User: A tryptophan sits beside a phenylalanine on a short helix of this target, a bacterial Pleckstrin homology domain-containing protein from Microbacteriaceae. What do substitutions in an 88-residue minibinder teach about this site?

Target sequence: MSNRNTLVIDGDLLRVRPRGLDRFWCFRRELAVPLASISEVRVLPKKGVARGLRTLGLDLGFKISGTYYAEGSVNFWNYRAAGPLLAITLAPAQEGFTHLFLSVGDPEELRERIEKARAARR

Starting binder: DEEEEEEELREFYLYFSKNMKRLKELKEKGDEEGFYKVISEIKSHSEGVAYLIEEGLIDDEEIREAAHLFYEMMEKFLKEAEELLKEN

Structure prediction before any mutation:
Amino acid sequence: MSNRNTLVIDGDLLRVRPRGLDRFWCFRRELAVPLASISEVRVLPKKGVARGLRTLGLDLGFKISGTYYAEGSVNFWNYRAAGPLLAITLAPAQEGFTHLFLSVGDPEELRERIEKARAARR
Amino acid sequence: DEEEEEEELREFYLYFSKNMKRLKELKEKGDEEGFYKVISEIKSHSEGVAYLIEEGLIDDEEIREAAHLFYEMMEKFLKEAEELLKEN
């Protein structure tokens, strides 16, 4: 499991922090989104997600970071093979991003934690 | 973390090394389309980084320094690829 992002639930926010040099390719130390803006959280295999076109960032095949456009939406990627990714859908979009596609240490554990936090604040 | 960043840099050096070997193989096979596809991908990344640097769109000093490093690595690769073409 590639752990390329630290996720912190901080009050009403989910804070996504790319690790190491991924901060450069993601052009930020943190992306913070309101829990209320999260409409869906899933764990998906990489092959089940259309990456789309790179607008700005890095695509080495095994590593995908930055800003990508697919199927009418602008999406945030920070993924390193292999394994599934955590897919977070935002409605409304946050900082222009509709989807976040993230490599994390334990995607199912994080999905459950985010779902519990969302439920607690509904 | 310095150890994590050193490993990440090593990955980039390996990536460029593998692609230079790939370029040599593609040249030997006469696969021009494959050769320029490799060049195009790295050139696209280099142009993106150059844009960020030129437009001052990177706020963090450490990230700006990394941007210059990656730009120089990509430009070195592209120059080596150009020299490879001249060997014909």

Expert: All structures and binding outcomes here are predictions, with no experimental measurements behind them. The binder starts with three helices facing target L21, F24 and W25, a nearby strand running from R54 to D59, and several arginines. Each round is compared with the current lead, initially the starting binder.

User: Is the variant with I63→V and F70→W worse at binding the target?

Expert: Yes, it is predicted to be worse, so the starting binder stays. In helix 3, I63 rests against target R23 and F24, and F70 against target L21, F24 and W25. The variant cannot be placed reliably, so its contacts offer no explanation.

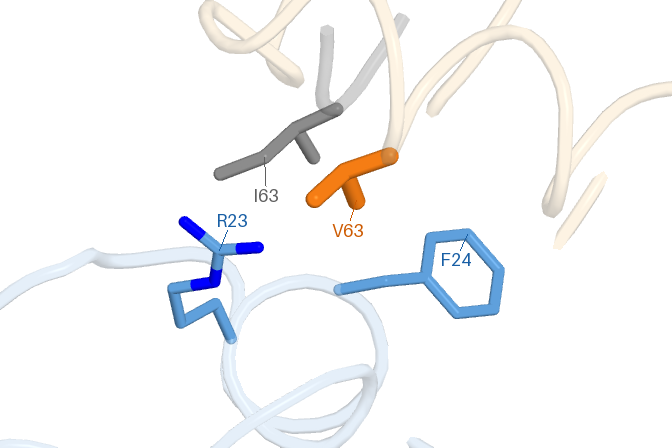
Binder I63→V near target R23 and F24, with the old side chain gray, the new one orange and target residues blue. These views use one predicted model apiece and draw its polar contacts as dashes; the text follows the consensus of the predictions, so the two can differ.

User: Suppose G48→Q were present. Would this become a poorer binder?

Expert: No, a better one by prediction, and it becomes the current lead. The helix 2 glycine only grazes target L56. Glutamine lies against that leucine and hydrogen-bonds to target R54 and the backbone of T55 and G57. Its amide can both donate and accept hydrogen bonds, which probably suits the exposed strand.

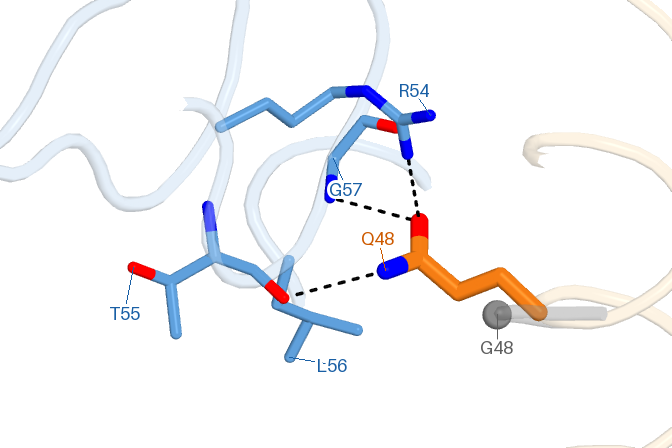
G48→Q beside target R54, T55, L56 and G57.

User: Can E5→I be regarded as beneficial for engaging the target?

Expert: No, it is predicted to be inconsequential, and is not kept. This helix 1 glutamate touches target L21 and forms a salt bridge with R23. Isoleucine gives up the bridge and meets target G20 and L21, perhaps an even trade of charge pairing for nonpolar contact.

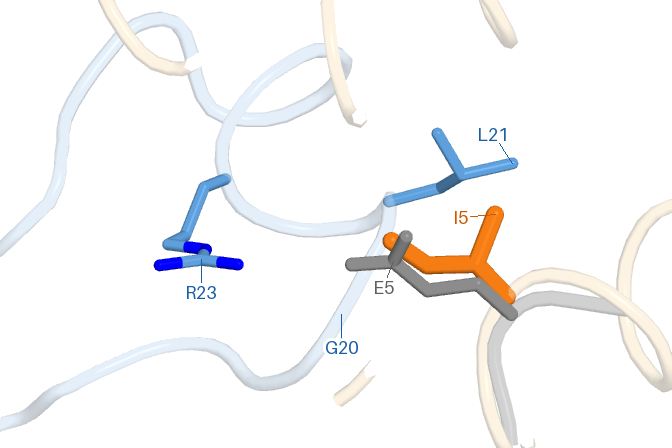
E5→I with target G20, L21 and R23.

User: Does the variant with E8→L and F12→M bind worse than the current lead?

Expert: Yes, worse in the prediction, so both are dropped. In helix 1, E8 pairs with target R4 and hydrogen-bonds to the L21 backbone. Leucine can do neither, and meets target F24 and W25 as the binder repositions. Methionine retains target W25 but loses F12's contacts with L58 and L60. Either substitution could be responsible.

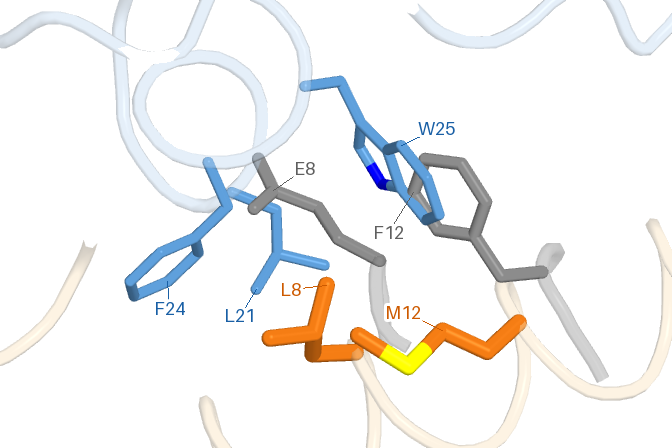
E8→L and F12→M near target L21, F24 and W25, with the old binder laid onto the new pose.

User: With E8→D and I58→W, would the binder become poorer?

Expert: No, it is expected to improve, and both enter the current lead. The shorter aspartate preserves the links to target R4 and L21. In the loop after helix 2, isoleucine reaches only target F24, whereas tryptophan spreads across R23, F24 and F27. A broad ring plausibly suits that arginine and aromatic surface, though neither substitution is tested alone.

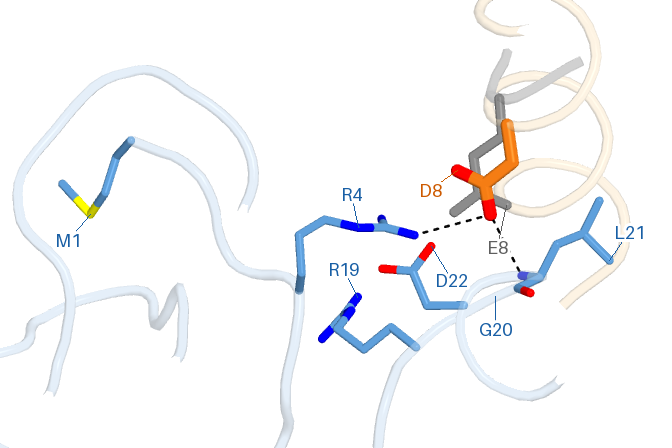
E8→D among target R4, R19, G20, L21 and D22.

User: Do L9→F and L57→R together benefit engagement?

Expert: No, the pair is predicted to be detrimental and is set aside. Helix 1's L9 sits against target L21, which phenylalanine hardly reaches. In the loop, arginine keeps leucine's contact with target F27 but brings positive charge toward an arginine-rich surface. Binder E5 also loses its bridge to target R23. Any of these may contribute.

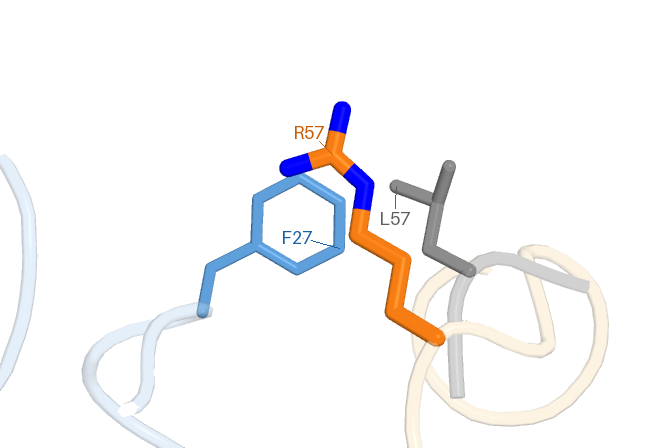
L57→R next to target F27.

User: Is a variant carrying Y15→F and A67→G worse at binding?

Expert: No, it is computed to be better and becomes the current lead. Phenylalanine in helix 1 meets target L60 as tyrosine does, so the hydroxyl seems dispensable. Glycine in helix 3 has little of alanine's contact with target F24, while binder I53 now touches that ring. These contacts do not clearly explain the gain.

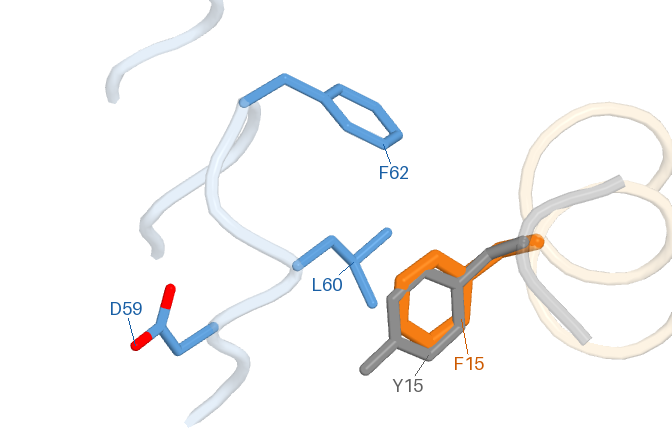
Y15→F near target D59, L60 and F62.

User: Suppose L9→F, I53→V and F70→G were present. Would binding be poorer?

Expert: Yes, far poorer by prediction, and none is retained. F9 still meets target L21, but valine in helix 2 loses isoleucine's hold on target F24. Glycine strips away the ring covering target L21, F24 and W25, and the binder settles differently. Lost nonpolar coverage is a likely cause, though the substitutions cannot be separated.

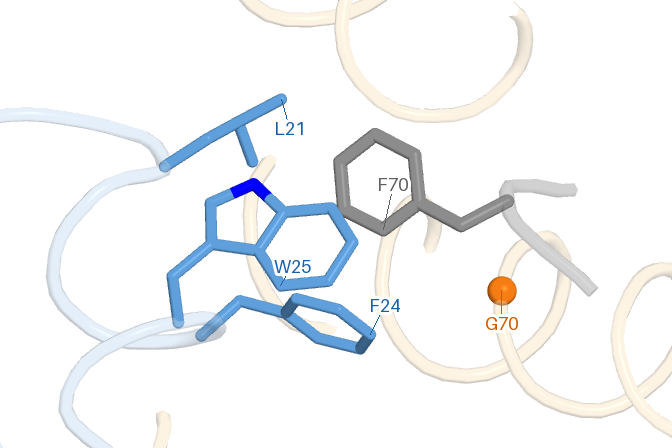
F70→G facing target L21, F24 and W25.

User: Can Q48→N be considered beneficial?

Expert: No, it makes little predicted difference, so glutamine stays. Asparagine loses the hydrogen bond to the target T55 backbone but still reaches R54, L56 and the G57 backbone. The shorter amide apparently does enough of the same job.

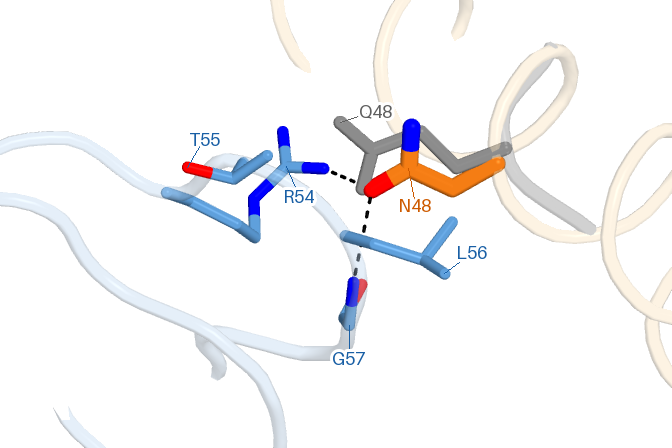
Q48→N beside target R54, T55, L56 and G57.

User: Is the variant with Q48→F and F70→E a worse binder?

Expert: Yes, it is predicted to be far worse and is discarded. Phenylalanine touches target L56 but cannot make glutamine's hydrogen bonds. Glutamate at 70 meets target L21 and hydrogen-bonds to W25, yet loses F24 and puts a charge in a nonpolar patch. Both chemistries look mismatched, though their shares of the loss are unknown.

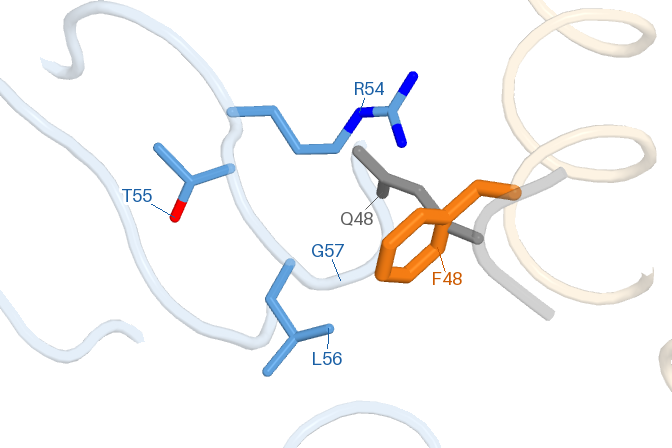
Q48→F with target R54, T55, L56 and G57.

User: Would E41→R make this a poorer binder?

Expert: No, it is modelled as about equally good, and E41 remains. This helix 2 glutamate pairs with target R54, whereas arginine hydrogen-bonds to the target D59 backbone. One polar link seems able to replace the other.

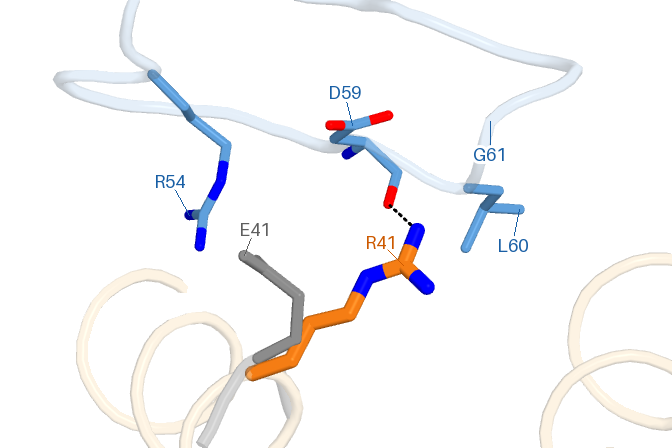
E41→R near target R54, D59, L60 and G61.

User: Are H45→Y, Q48→V and D60→M beneficial as a set?

Expert: No, they are predicted to be strongly detrimental, and the current lead stands. The binder shifts. Tyrosine in helix 2 hydrogen-bonds to target R54 and the G57 backbone, but loses histidine's contacts with L58 and D59. Valine trades glutamine's hydrogen bonds for contact with target F27. Methionine in the loop still touches target R29 but forfeits the salt bridges to R23 and R29. The combined polar losses may explain the drop.

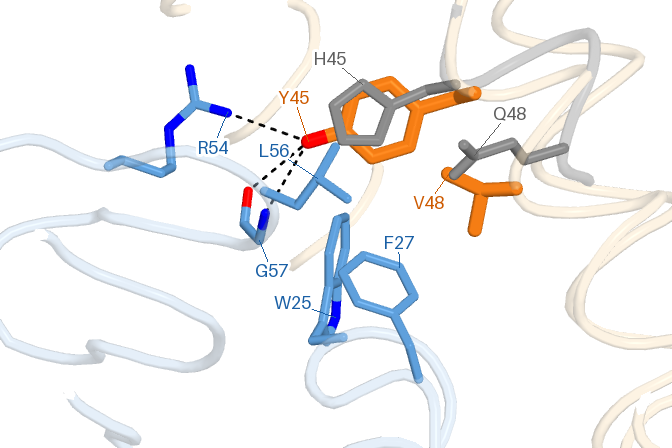
H45→Y and Q48→V near target W25, F27, R54, L56 and G57, with the old binder laid onto the new pose.

User: Is binding worse with D8→E, W58→I and F70→I?

Expert: Yes, much worse in the prediction, so none is adopted. Glutamate keeps aspartate's links to target R4 and L21. Isoleucine at 58 retains target F24 but loses F27, and isoleucine at 70 touches W25 without L21 or F24. Reduced aromatic coverage is a plausible cause, but this round also undoes an earlier favorable pair, so F70→I cannot take all the blame.

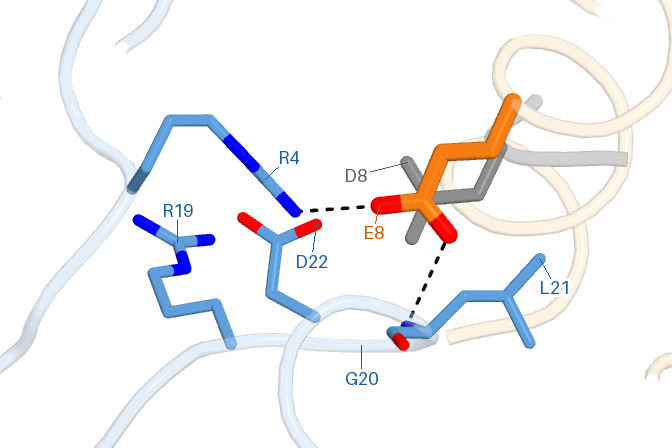
D8→E among target R4, R19, G20, L21 and D22.

User: Suppose E5→I, F15→A and M20→L were present. Would the binder be poorer?

Expert: No, it is predicted to be better, and all three join the current lead. I5 keeps target L21 but gives up G20 and the R23 bridge. Alanine touches target F62 as well as L60, and binder F16 now reaches L60, perhaps because helix 1 can sit closer. Position 20 has no consistent target contact with either side chain. E5→I alone was neutral earlier, which hints at the other two without isolating either.

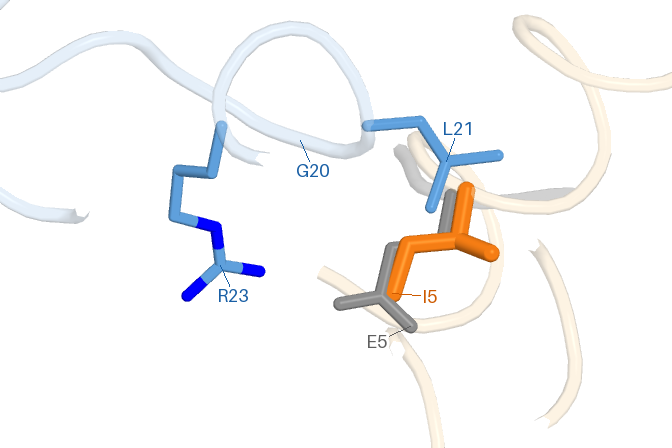
E5→I beside target G20, L21 and R23.

User: Can A15→I be regarded as beneficial?

Expert: No, it is computed to be highly detrimental, so alanine stays. Isoleucine keeps target F62 but loses L60, as does binder F16. Earlier leads accommodate tyrosine and phenylalanine here, so size alone is an unlikely explanation. Branching close to the backbone may disturb how helix 1 sits.

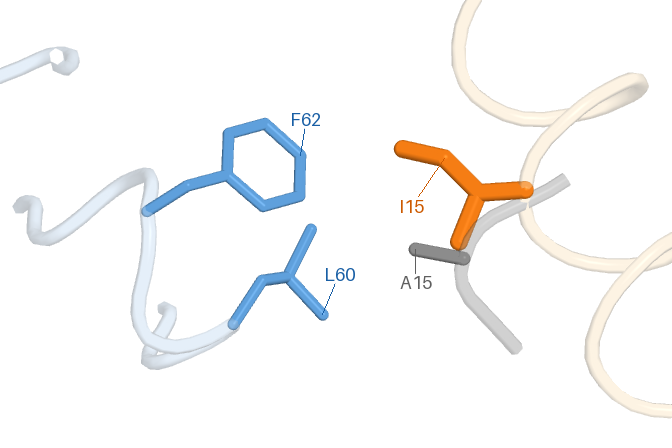
A15→I against target L60 and F62.

User: Is the variant with E4→N and F16→Q worse than the current lead?

Expert: Yes, its predicted binding is weaker, and both are dropped. E4, early in helix 1, forms salt bridges with target R4 and R19, while neutral asparagine only brushes R19 and G20. Glutamine scarcely reaches target L60, where phenylalanine rests. Lost charge pairing, lost nonpolar contact or both could be responsible.

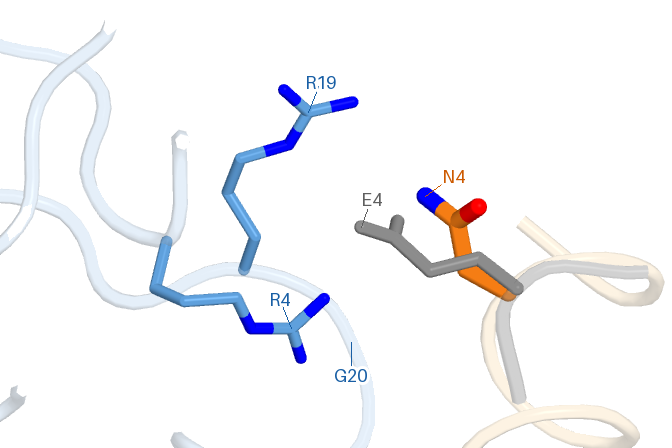
E4→N near target R4, R19 and G20.

User: Would F12→Y, H45→N and I53→L leave a poorer binder?

Expert: Yes, a far poorer one by prediction, so they are not kept. Tyrosine adds contacts with target L21, L60 and K63 and a hydrogen bond to W25. Asparagine retains histidine's hydrogen bonds to target R54 and the D59 backbone, and leucine still meets target F24. These contacts hardly explain so large a loss, although binder A15 and F16 both lose target L60.

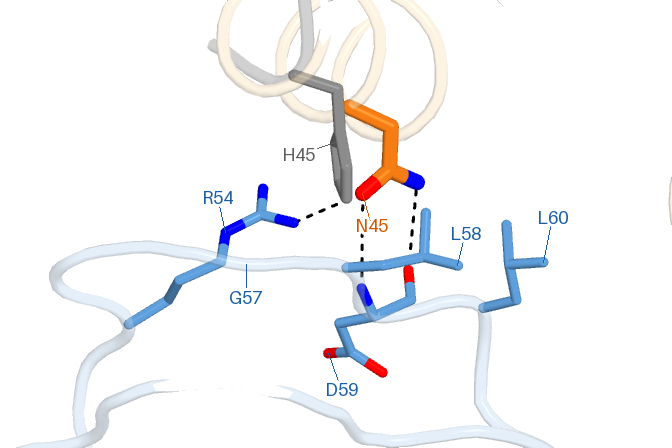
H45→N with target R54, G57, L58, D59 and L60.

User: Do E11→R and I53→V benefit engagement of the target?

Expert: No, they are expected to harm it greatly, and the current lead is unchanged. In helix 1, E11 touches target F62 and pairs with R80. Arginine loses both and places like charges together. Valine still meets target F24, though binder V49 no longer does. Repulsion is a reasonable suspect, but it is not tested alone.

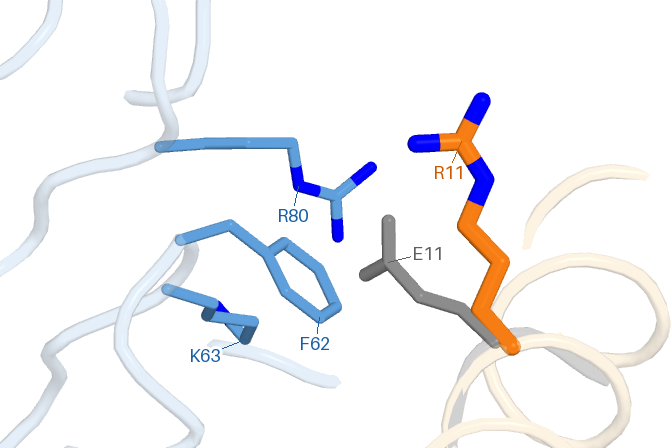
E11→R near target F62, K63 and R80.

User: Which design is best overall, and what does this target want?

Expert: The round 14 design, predicted to bind far better than the start, with a confidently modelled interface. It carries E5→I, E8→D, Y15→A, M20→L, G48→Q, I58→W and A67→G.

Final binder: DEEEIEEDLREFYLAFSKNLKRLKELKEKGDEEGFYKVISEIKSHSEQVAYLIEEGLWDDEEIREAGHLFYEMMEKFLKEAEELLKEN

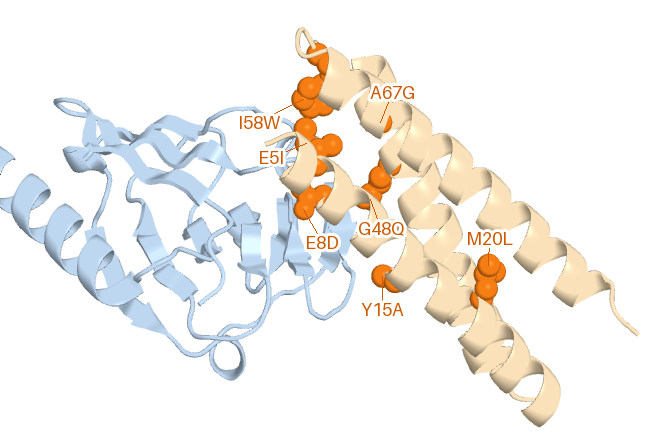
The whole final complex, with the target pale blue, the binder pale orange and side chains that differ from the start as orange spheres.

The predictions favor nonpolar coverage of target L21, F24, W25 and F27, supplied by binder F12, I53, W58, I63 and F70. Along the target strand they favor an amide at binder position 48, alongside H45. Binder A15 and F16 suit target L60, and acidic residues at 4, 8 and 11 complement target R4, R19 and R80. Binder positions 5 and 41 appear tolerant.

The clearest thing to avoid is isoleucine at 15. Variants that replace F70, put a nonpolar residue at 48 or remove those acidic charges also fare worse in the predictions, although each of those changes comes with other substitutions.